# Side-chain replacements in a minibinder against an SRPBCC family protein

The binder covers a helical stretch of the target, an SRPBCC family protein from Actinomycetota, along with the loops beside it. The helical part presents several leucines, a serine and some charged side chains, while the loops add arginine, proline, alanine and glycine.

Target sequence: MWYMKSVTVSIDVPQTPEQVYDFLDVMAHHERFTDHYLTDWRYSGPGRGIGSCATVTATLAGTKTDVTIEVVEADAPRRLVEHNVSAAGRRQAHGTYTISPTRTGGSLVSFTYAWTRAPLSERLLAPLVRATMQRANRTVMQRLATELARHASLPAPDRAASRAVPPLSAGVGRRPGNFRSSGPRRPPR

Starting binder, 63 residues: MKYLFKSAEELKRFALAIYKEAGGDFEATKEEFEEDADFLAANGFVDPKLAEESKKNVEKYVR

This is the structural model for those sequences.
Amino acid sequence: MWYMKSVTVSIDVPQTPEQVYDFLDVMAHHERFTDHYLTDWRYSGPGRGIGSCATVTATLAGTKTDVTIEVVEADAPRRLVEHNVSAAGRRQAHGTYTISPTRTGGSLVSFTYAWTRAPLSERLLAPLVRATMQRANRTVMQRLATELARHASLPAPDRAASRAVPPLSAGVGRRPGNFRSSGPRRPPR
Amino acid sequence: MKYLFKSAEELKRFALAIYKEAGGDFEATKEEFEEDADFLAANGFVDPKLAEESKKNVEKYVR
Repeated sequence: MWYMKSVTVSIDVPQTPEQVYDFLDVMAHHERFTDHYLTDWRYSGPGRGIGSCATVTATLAGTKTDVTIEVVEADAPRRLVEHNVSAAGRRQAHGTYTISPTRTGGSLVSFTYAWTRAPLSERLLAPLVRATMQRANRTVMQRLATELARHASLPAPDRAASRAVPPLSAGVGRRPGNFRSSGPRRPPR
Repeated sequence: MKYLFKSAEELKRFALAIYKEAGGDFEATKEEFEEDADFLAANGFVDPKLAEESKKNVEKYVR
């Protein structure tokens, strides 16, 4: 009863489960597709796999809080589980990526955010909190798909070990100056 | 304004609920109440001025 019902979002991507998992397994990659609400990333522990950890500032539902995110389960290429702790332990949740192959050779990527502890105000306003998290996580999935496409089009020297496979696939069909034609972000802030 | 918490008395009852869940741990109650009041005010469920005043009164509310 005092647990809030979890929220799940999903997206289909053309990358294989191994490609999706290898991207997600690196903690620092997560900044690229979560920066609509997670900022000020501070990493600790290994860069990938169980024990990789980050402390971030989450801005959600009009409030800011620091959240510690740690990978606690890793079952390549199907599953990655993060444990999130904030508010001095009064808010805890697991974020679970589940990666399933599709019939076309790509992946169905699901992300389930499941609370194990929450402050009383958030439990009383669970529909608002659940809706807010679901909106943020739908955006996470959309951005993840974009980042996977960008990552898959680059060579991966340590993974591929092949010089014969160019990753180039989509540049011909695209408009010049598509949504990423403006240069990199300007200031270090 | 359509606040869910419209008075100090309602916030006192809320603080007491936190206090009961915390087993009478006043410091844990204060920490949560302050965060909860900020959340409620940020989302339009309590007047921000009432929330700030109530955060100053948590000890009086539960003792």

Binder helix 1 meets target L120, S121, R123 and L124. Helix 2 runs from target R90, past S121 and L125, to the loop holding A61 and G62.

All structures and outcomes here are computed, and none has been checked by experiment. Each trial makes one replacement in the parent sequence, meaning the best design so far.

## Trial 1: A42V

Binder A42, in helix 2, rests against target G62. With valine here, predicted binding is stronger, and A42V enters the parent sequence. V42 meets the same glycine, so the gain may come from a larger side chain fitting more closely against the exposed loop backbone.

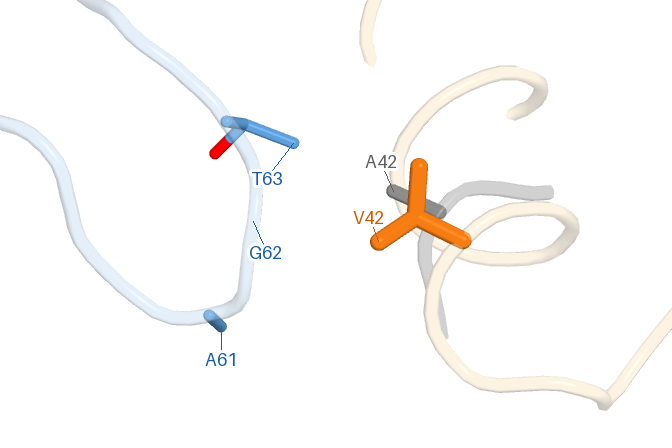
A42V beside target A61, G62 and T63, with the old side chain in gray, the new one in orange and target residues in blue. These views use one predicted model apiece and draw its polar contacts as dashes; only those that persist from model to model count as bonds in the text.

## Trial 2: N43Q

Binder N43 hydrogen-bonds to the backbone of target A61 and touches L128. The glutamine variant is a poorer predicted binder, so N43 stays. Q43 keeps these contacts, but binder F39 loses touch with target S121. The longer side chain may shift helix 2.

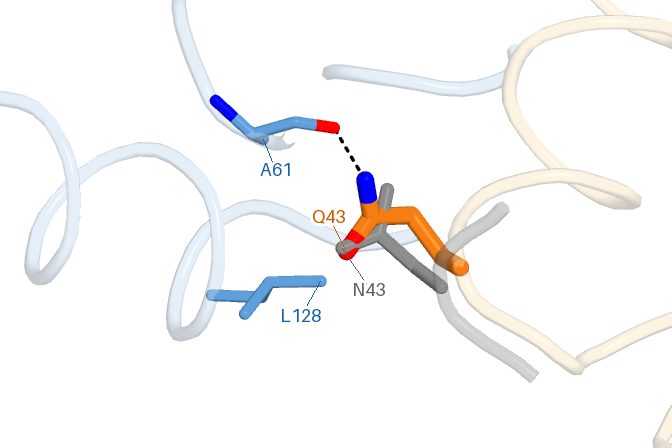
N43Q with target A61 and L128.

## Trial 3: E31R

On helix 2, binder E31 forms a salt bridge with target R90. Arginine is predicted to be very harmful and is not kept. The variant cannot be placed reliably on the target, plausibly because an attraction has become a repulsion between positive charges.

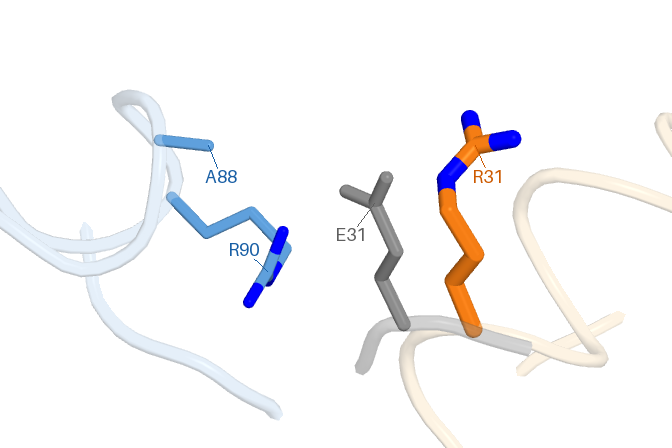
E31R near target A88 and R90.

## Trial 4: E21Y

Binder E21 links helix 1 to target R123 through a salt bridge. Predicted binding is far weaker with tyrosine, and the parent sequence stands. No dependable bound arrangement emerges. A neutral ring probably cannot make up for the lost charge pairing.

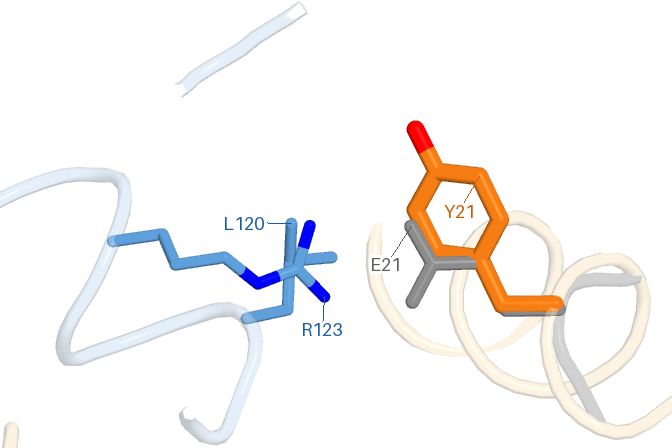
E21Y overlaid on the earlier design's pose, with target L120 and R123.

## Trial 5: E32Y

Binder E32 lies against target R90 and P119 and hydrogen-bonds to the backbone of L120. The tyrosine variant is predicted to bind much more weakly and is dropped. Its position on the target is uncertain, but the bulky ring is unlikely to reproduce glutamate's bond to the backbone.

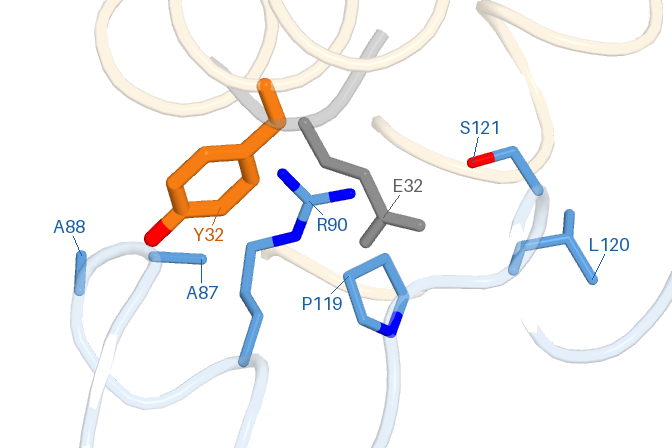
E32Y among target R90, P119, L120 and S121.

## Trial 6: E35M

Binder E35 forms salt bridges with target R90 and R91, while sitting near the like-charged E122. Methionine makes a far poorer predicted binder, so E35 remains. The complex has no reliable geometry. Losing the attraction to arginine seems to outweigh any relief from repulsion.

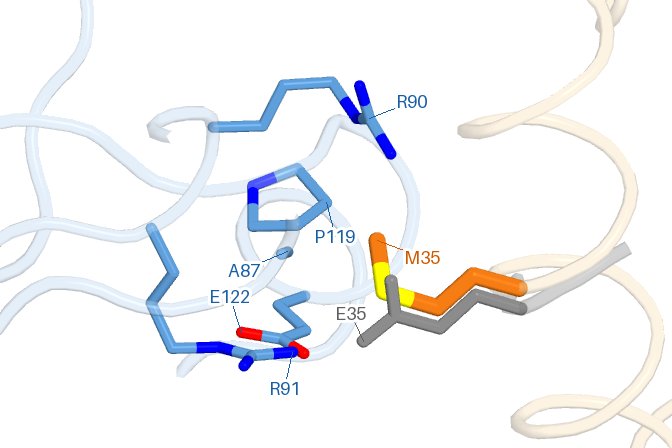
E35M with target R90, R91 and E122.

## Trial 7: F5V

F5, in a binder loop, only grazes target L124. Valine is predicted to be very harmful and is discarded. The variant has no well-defined placement, which so light a contact does not explain. The ring may help support the binder's own fold.

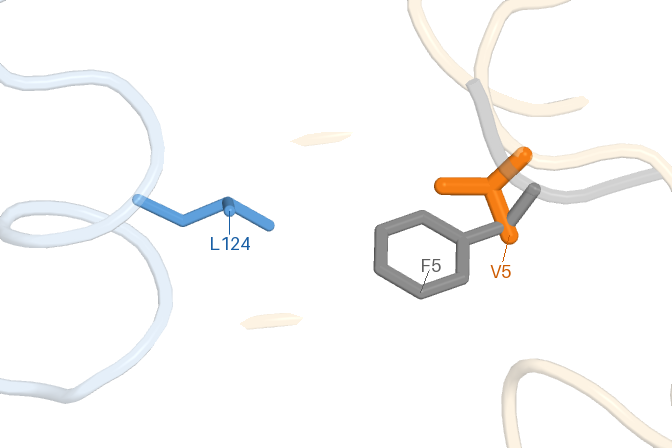
F5V superimposed on the earlier design's pose, beside target L124.

## Trial 8: D36P

Binder D36, in helix 2, sits against target S121 and hydrogen-bonds to its backbone and side chain. With proline, predicted binding is much weaker, and D36 is retained. No trustworthy complex results. Proline cannot make these bonds and probably distorts the helix as well.

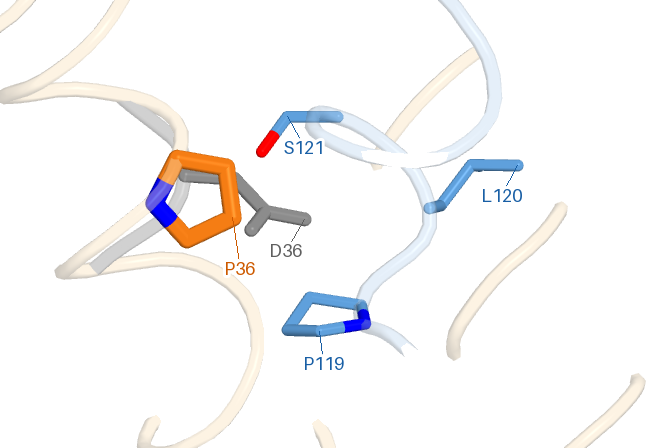
D36P overlaid on the earlier design's pose, with target P119, L120 and S121.

## Trial 9: E32N

Asparagine replaces binder E32, which touches target R90 and P119 and bonds to the L120 backbone. The variant is a much poorer predicted binder and is set aside. Its binding mode is unresolved. Asparagine can form hydrogen bonds, so the result suggests that glutamate's reach or charge also matters.

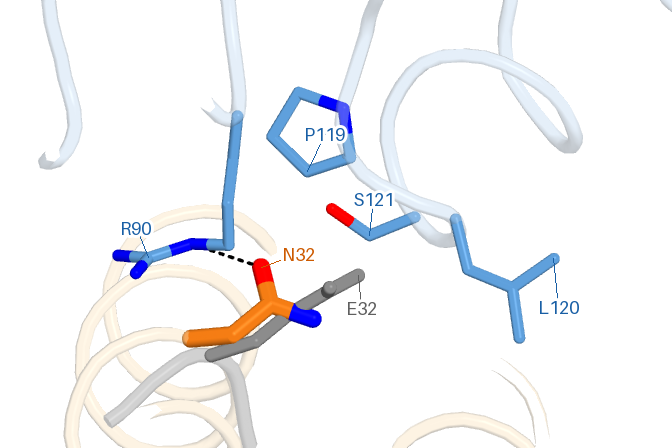
E32N beside target R90, P119, L120 and S121.

## Trial 10: D36E

Binder D36, the hydrogen-bonding partner of target S121, becomes glutamate. This replacement is predicted to be very harmful, leaving the parent sequence unchanged. The binder finds no convincing position even though its charge is preserved. The site around S121 probably suits the shorter reach of aspartate.

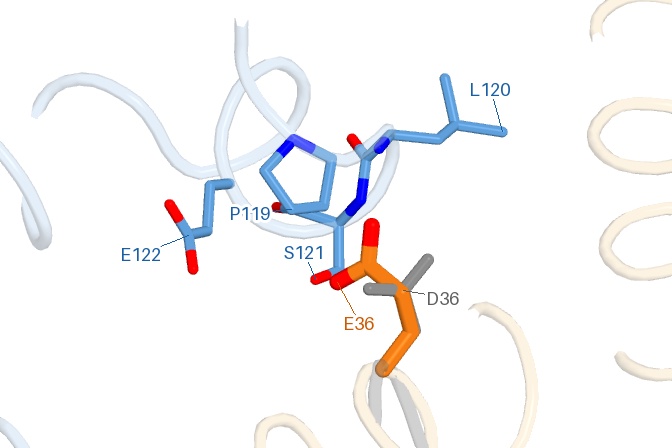
D36E superimposed on the earlier design's pose, with target L120, S121 and E122.

## Trial 11: F39D

The ring of binder F39 lies across target T63, S121, E122 and L125. With aspartate, the design is predicted to bind far more weakly, and F39 stays. New contacts cannot be assigned with confidence. The likely costs are lost nonpolar surface and a negative charge near target E122.

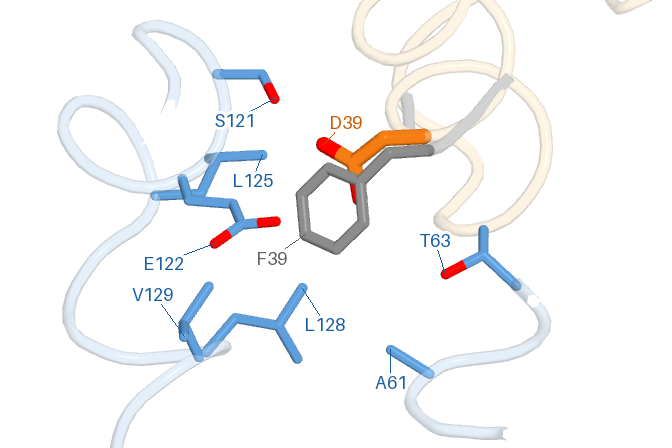
F39D overlaid on the earlier design's pose, with target T63, S121, E122 and L125.

## Trial 12: F45A

Binder F45, in the loop after helix 2, contacts target L125 and L128. The alanine variant is predicted to bind much more tightly, and F45A joins A42V in the parent sequence. A45 only brushes L125, while binder L40 gains contact with that leucine. Removing the ring may let helix 2 settle more favorably against the target.

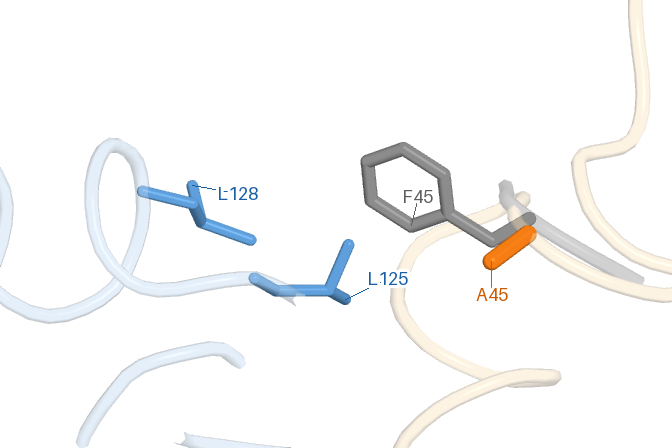
F45A with target L125 and L128.

## Trial 13: S7T

Binder S7 is a loop residue with no consistent target contact. Threonine is predicted to be harmless, with about the same result as the parent sequence, which keeps serine. T7 also makes no lasting contact, which probably explains why the added methyl group matters little.

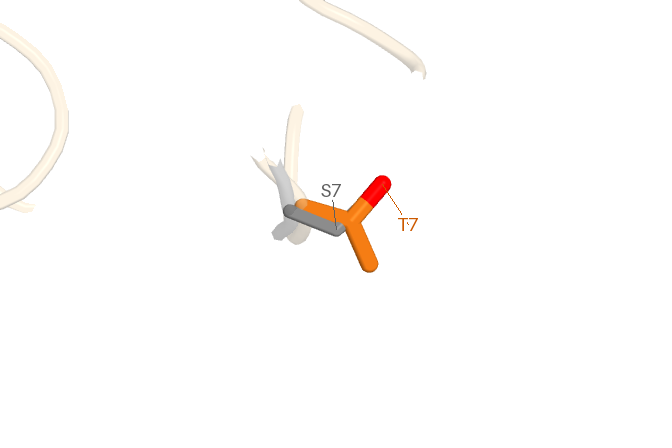
S7T, with no target residue near enough to be drawn.

## Trial 14: E32Y

Tyrosine replaces binder E32 again, now alongside A45. The glutamate still touches target R90 and P119 and bonds to the L120 backbone. Predicted binding is weaker, so E32 is kept.

Y32 rests against target A88 and R90, giving up P119 and the backbone bond. Binder D36 gains a salt bridge with R90, and binder A45 sits more firmly on L125. Meanwhile, binder E31 loses its bridge to R90 and binder I18 leaves L120. The ring appears to rearrange the interface without making up for what glutamate supplies.

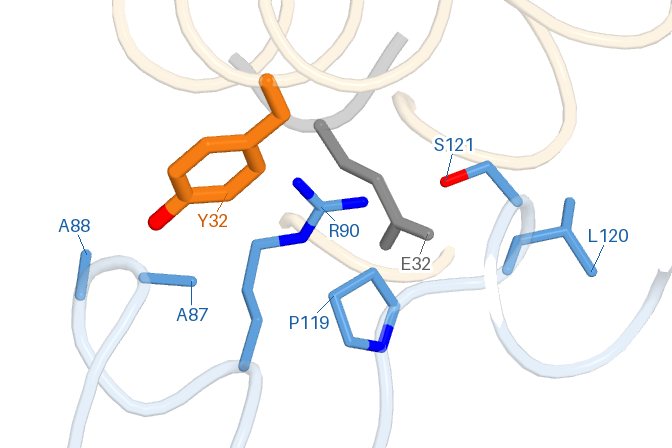
E32Y with target A88, R90, P119 and L120.

## Trial 15: F14L

From helix 1, binder F14 covers target L120, S121 and L124. Leucine gives a far poorer predicted binder and is not carried forward. L14 reaches only L120, and binder F5 also loses contact with L124. Leucine is nonpolar too, but it seems too small to span this patch.

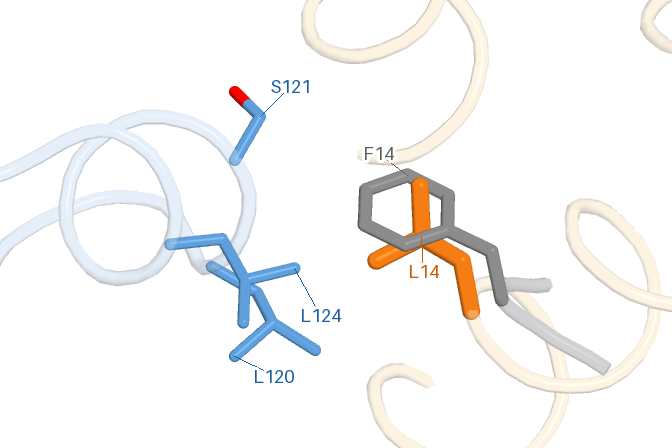
F14L against target L120, S121 and L124.

## Trial 16: F39W

In the current parent sequence, binder F39 touches target S121, E122, L125 and V129. Tryptophan is predicted to be very harmful, and phenylalanine remains. W39 keeps those partners and adds target T63, which binder V42 now also reaches, while binder F5 loses target L124. These changes do not readily explain so large a drop, though the bigger ring may disturb the fit elsewhere.

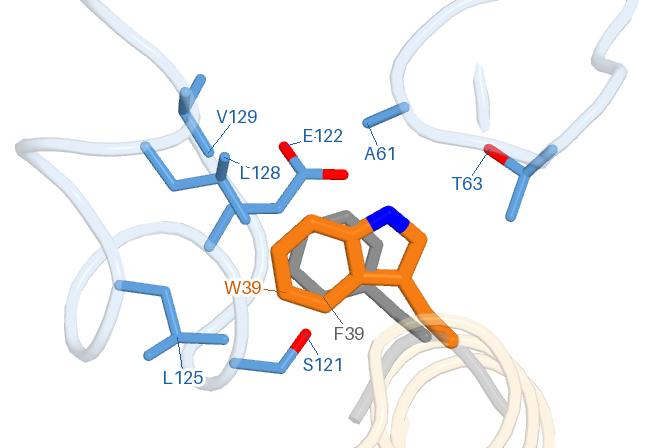
F39W among target T63, S121, E122, L125 and V129.

## Trial 17: E31R

Binder E31, which lies against target R90 and forms a salt bridge with it, becomes arginine, this time with A45 present. Predicted binding is far weaker, and the parent sequence is unchanged. R31 sits close to R90, supporting the inference that like charges repel here.

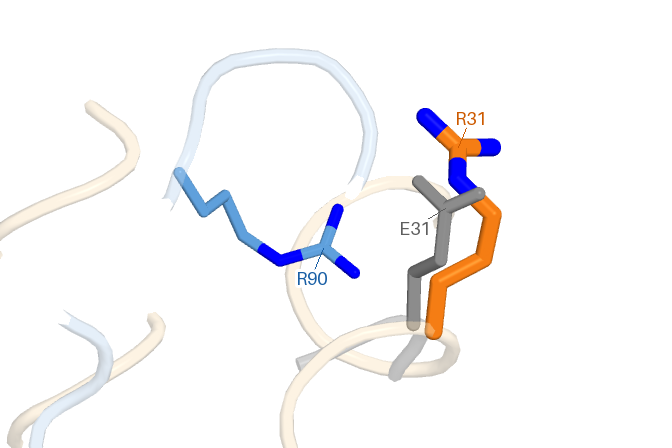
E31R beside target R90.

## The resulting design: A42V and F45A

The best design carries A42V and F45A and is a far better predicted binder than the starting sequence, with a confidently modelled interface.

Final sequence: MKYLFKSAEELKRFALAIYKEAGGDFEATKEEFEEDADFLAVNGAVDPKLAEESKKNVEKYVR

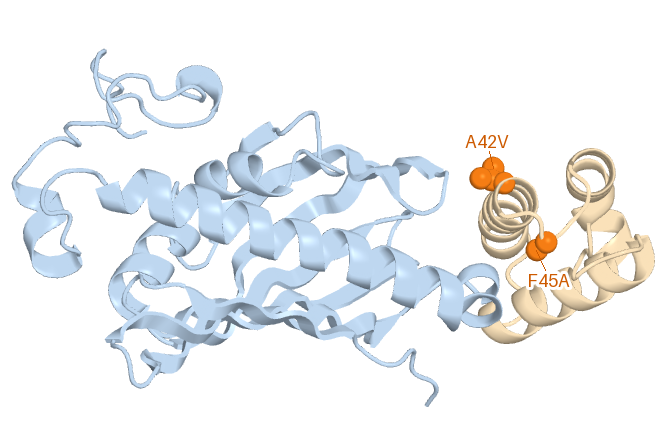
The whole final complex, with the target in pale blue, the binder in pale orange and the A42V and F45A side chains as orange spheres.

## What the target wants from a binder

The predictions favor acidic side chains facing the target's arginines, with binder E21 opposite R123 and binder E31 and E35 opposite R90. They also favor E32 and D36 as hydrogen-bonding partners for target L120 and S121, respectively. Charge alone appears insufficient, since glutamate cannot stand in for D36.

Over the target's leucine-rich surface, the preferred residue at binder positions 14 and 39 is phenylalanine, with binder I18 and L40 adding nonpolar contact. Binder F5 is worth keeping despite its modest contact. Around the end of helix 2, the predictions prefer valine to alanine at 42, asparagine to glutamine at 43 and, by a wide margin, alanine to phenylalanine at 45.

The predictions argue against removing or reversing these negative charges, placing proline at 36, shrinking F5 or F14, and putting aspartate or tryptophan at 39. They appear to reward a side chain that fits its site more than one that simply touches more of the target.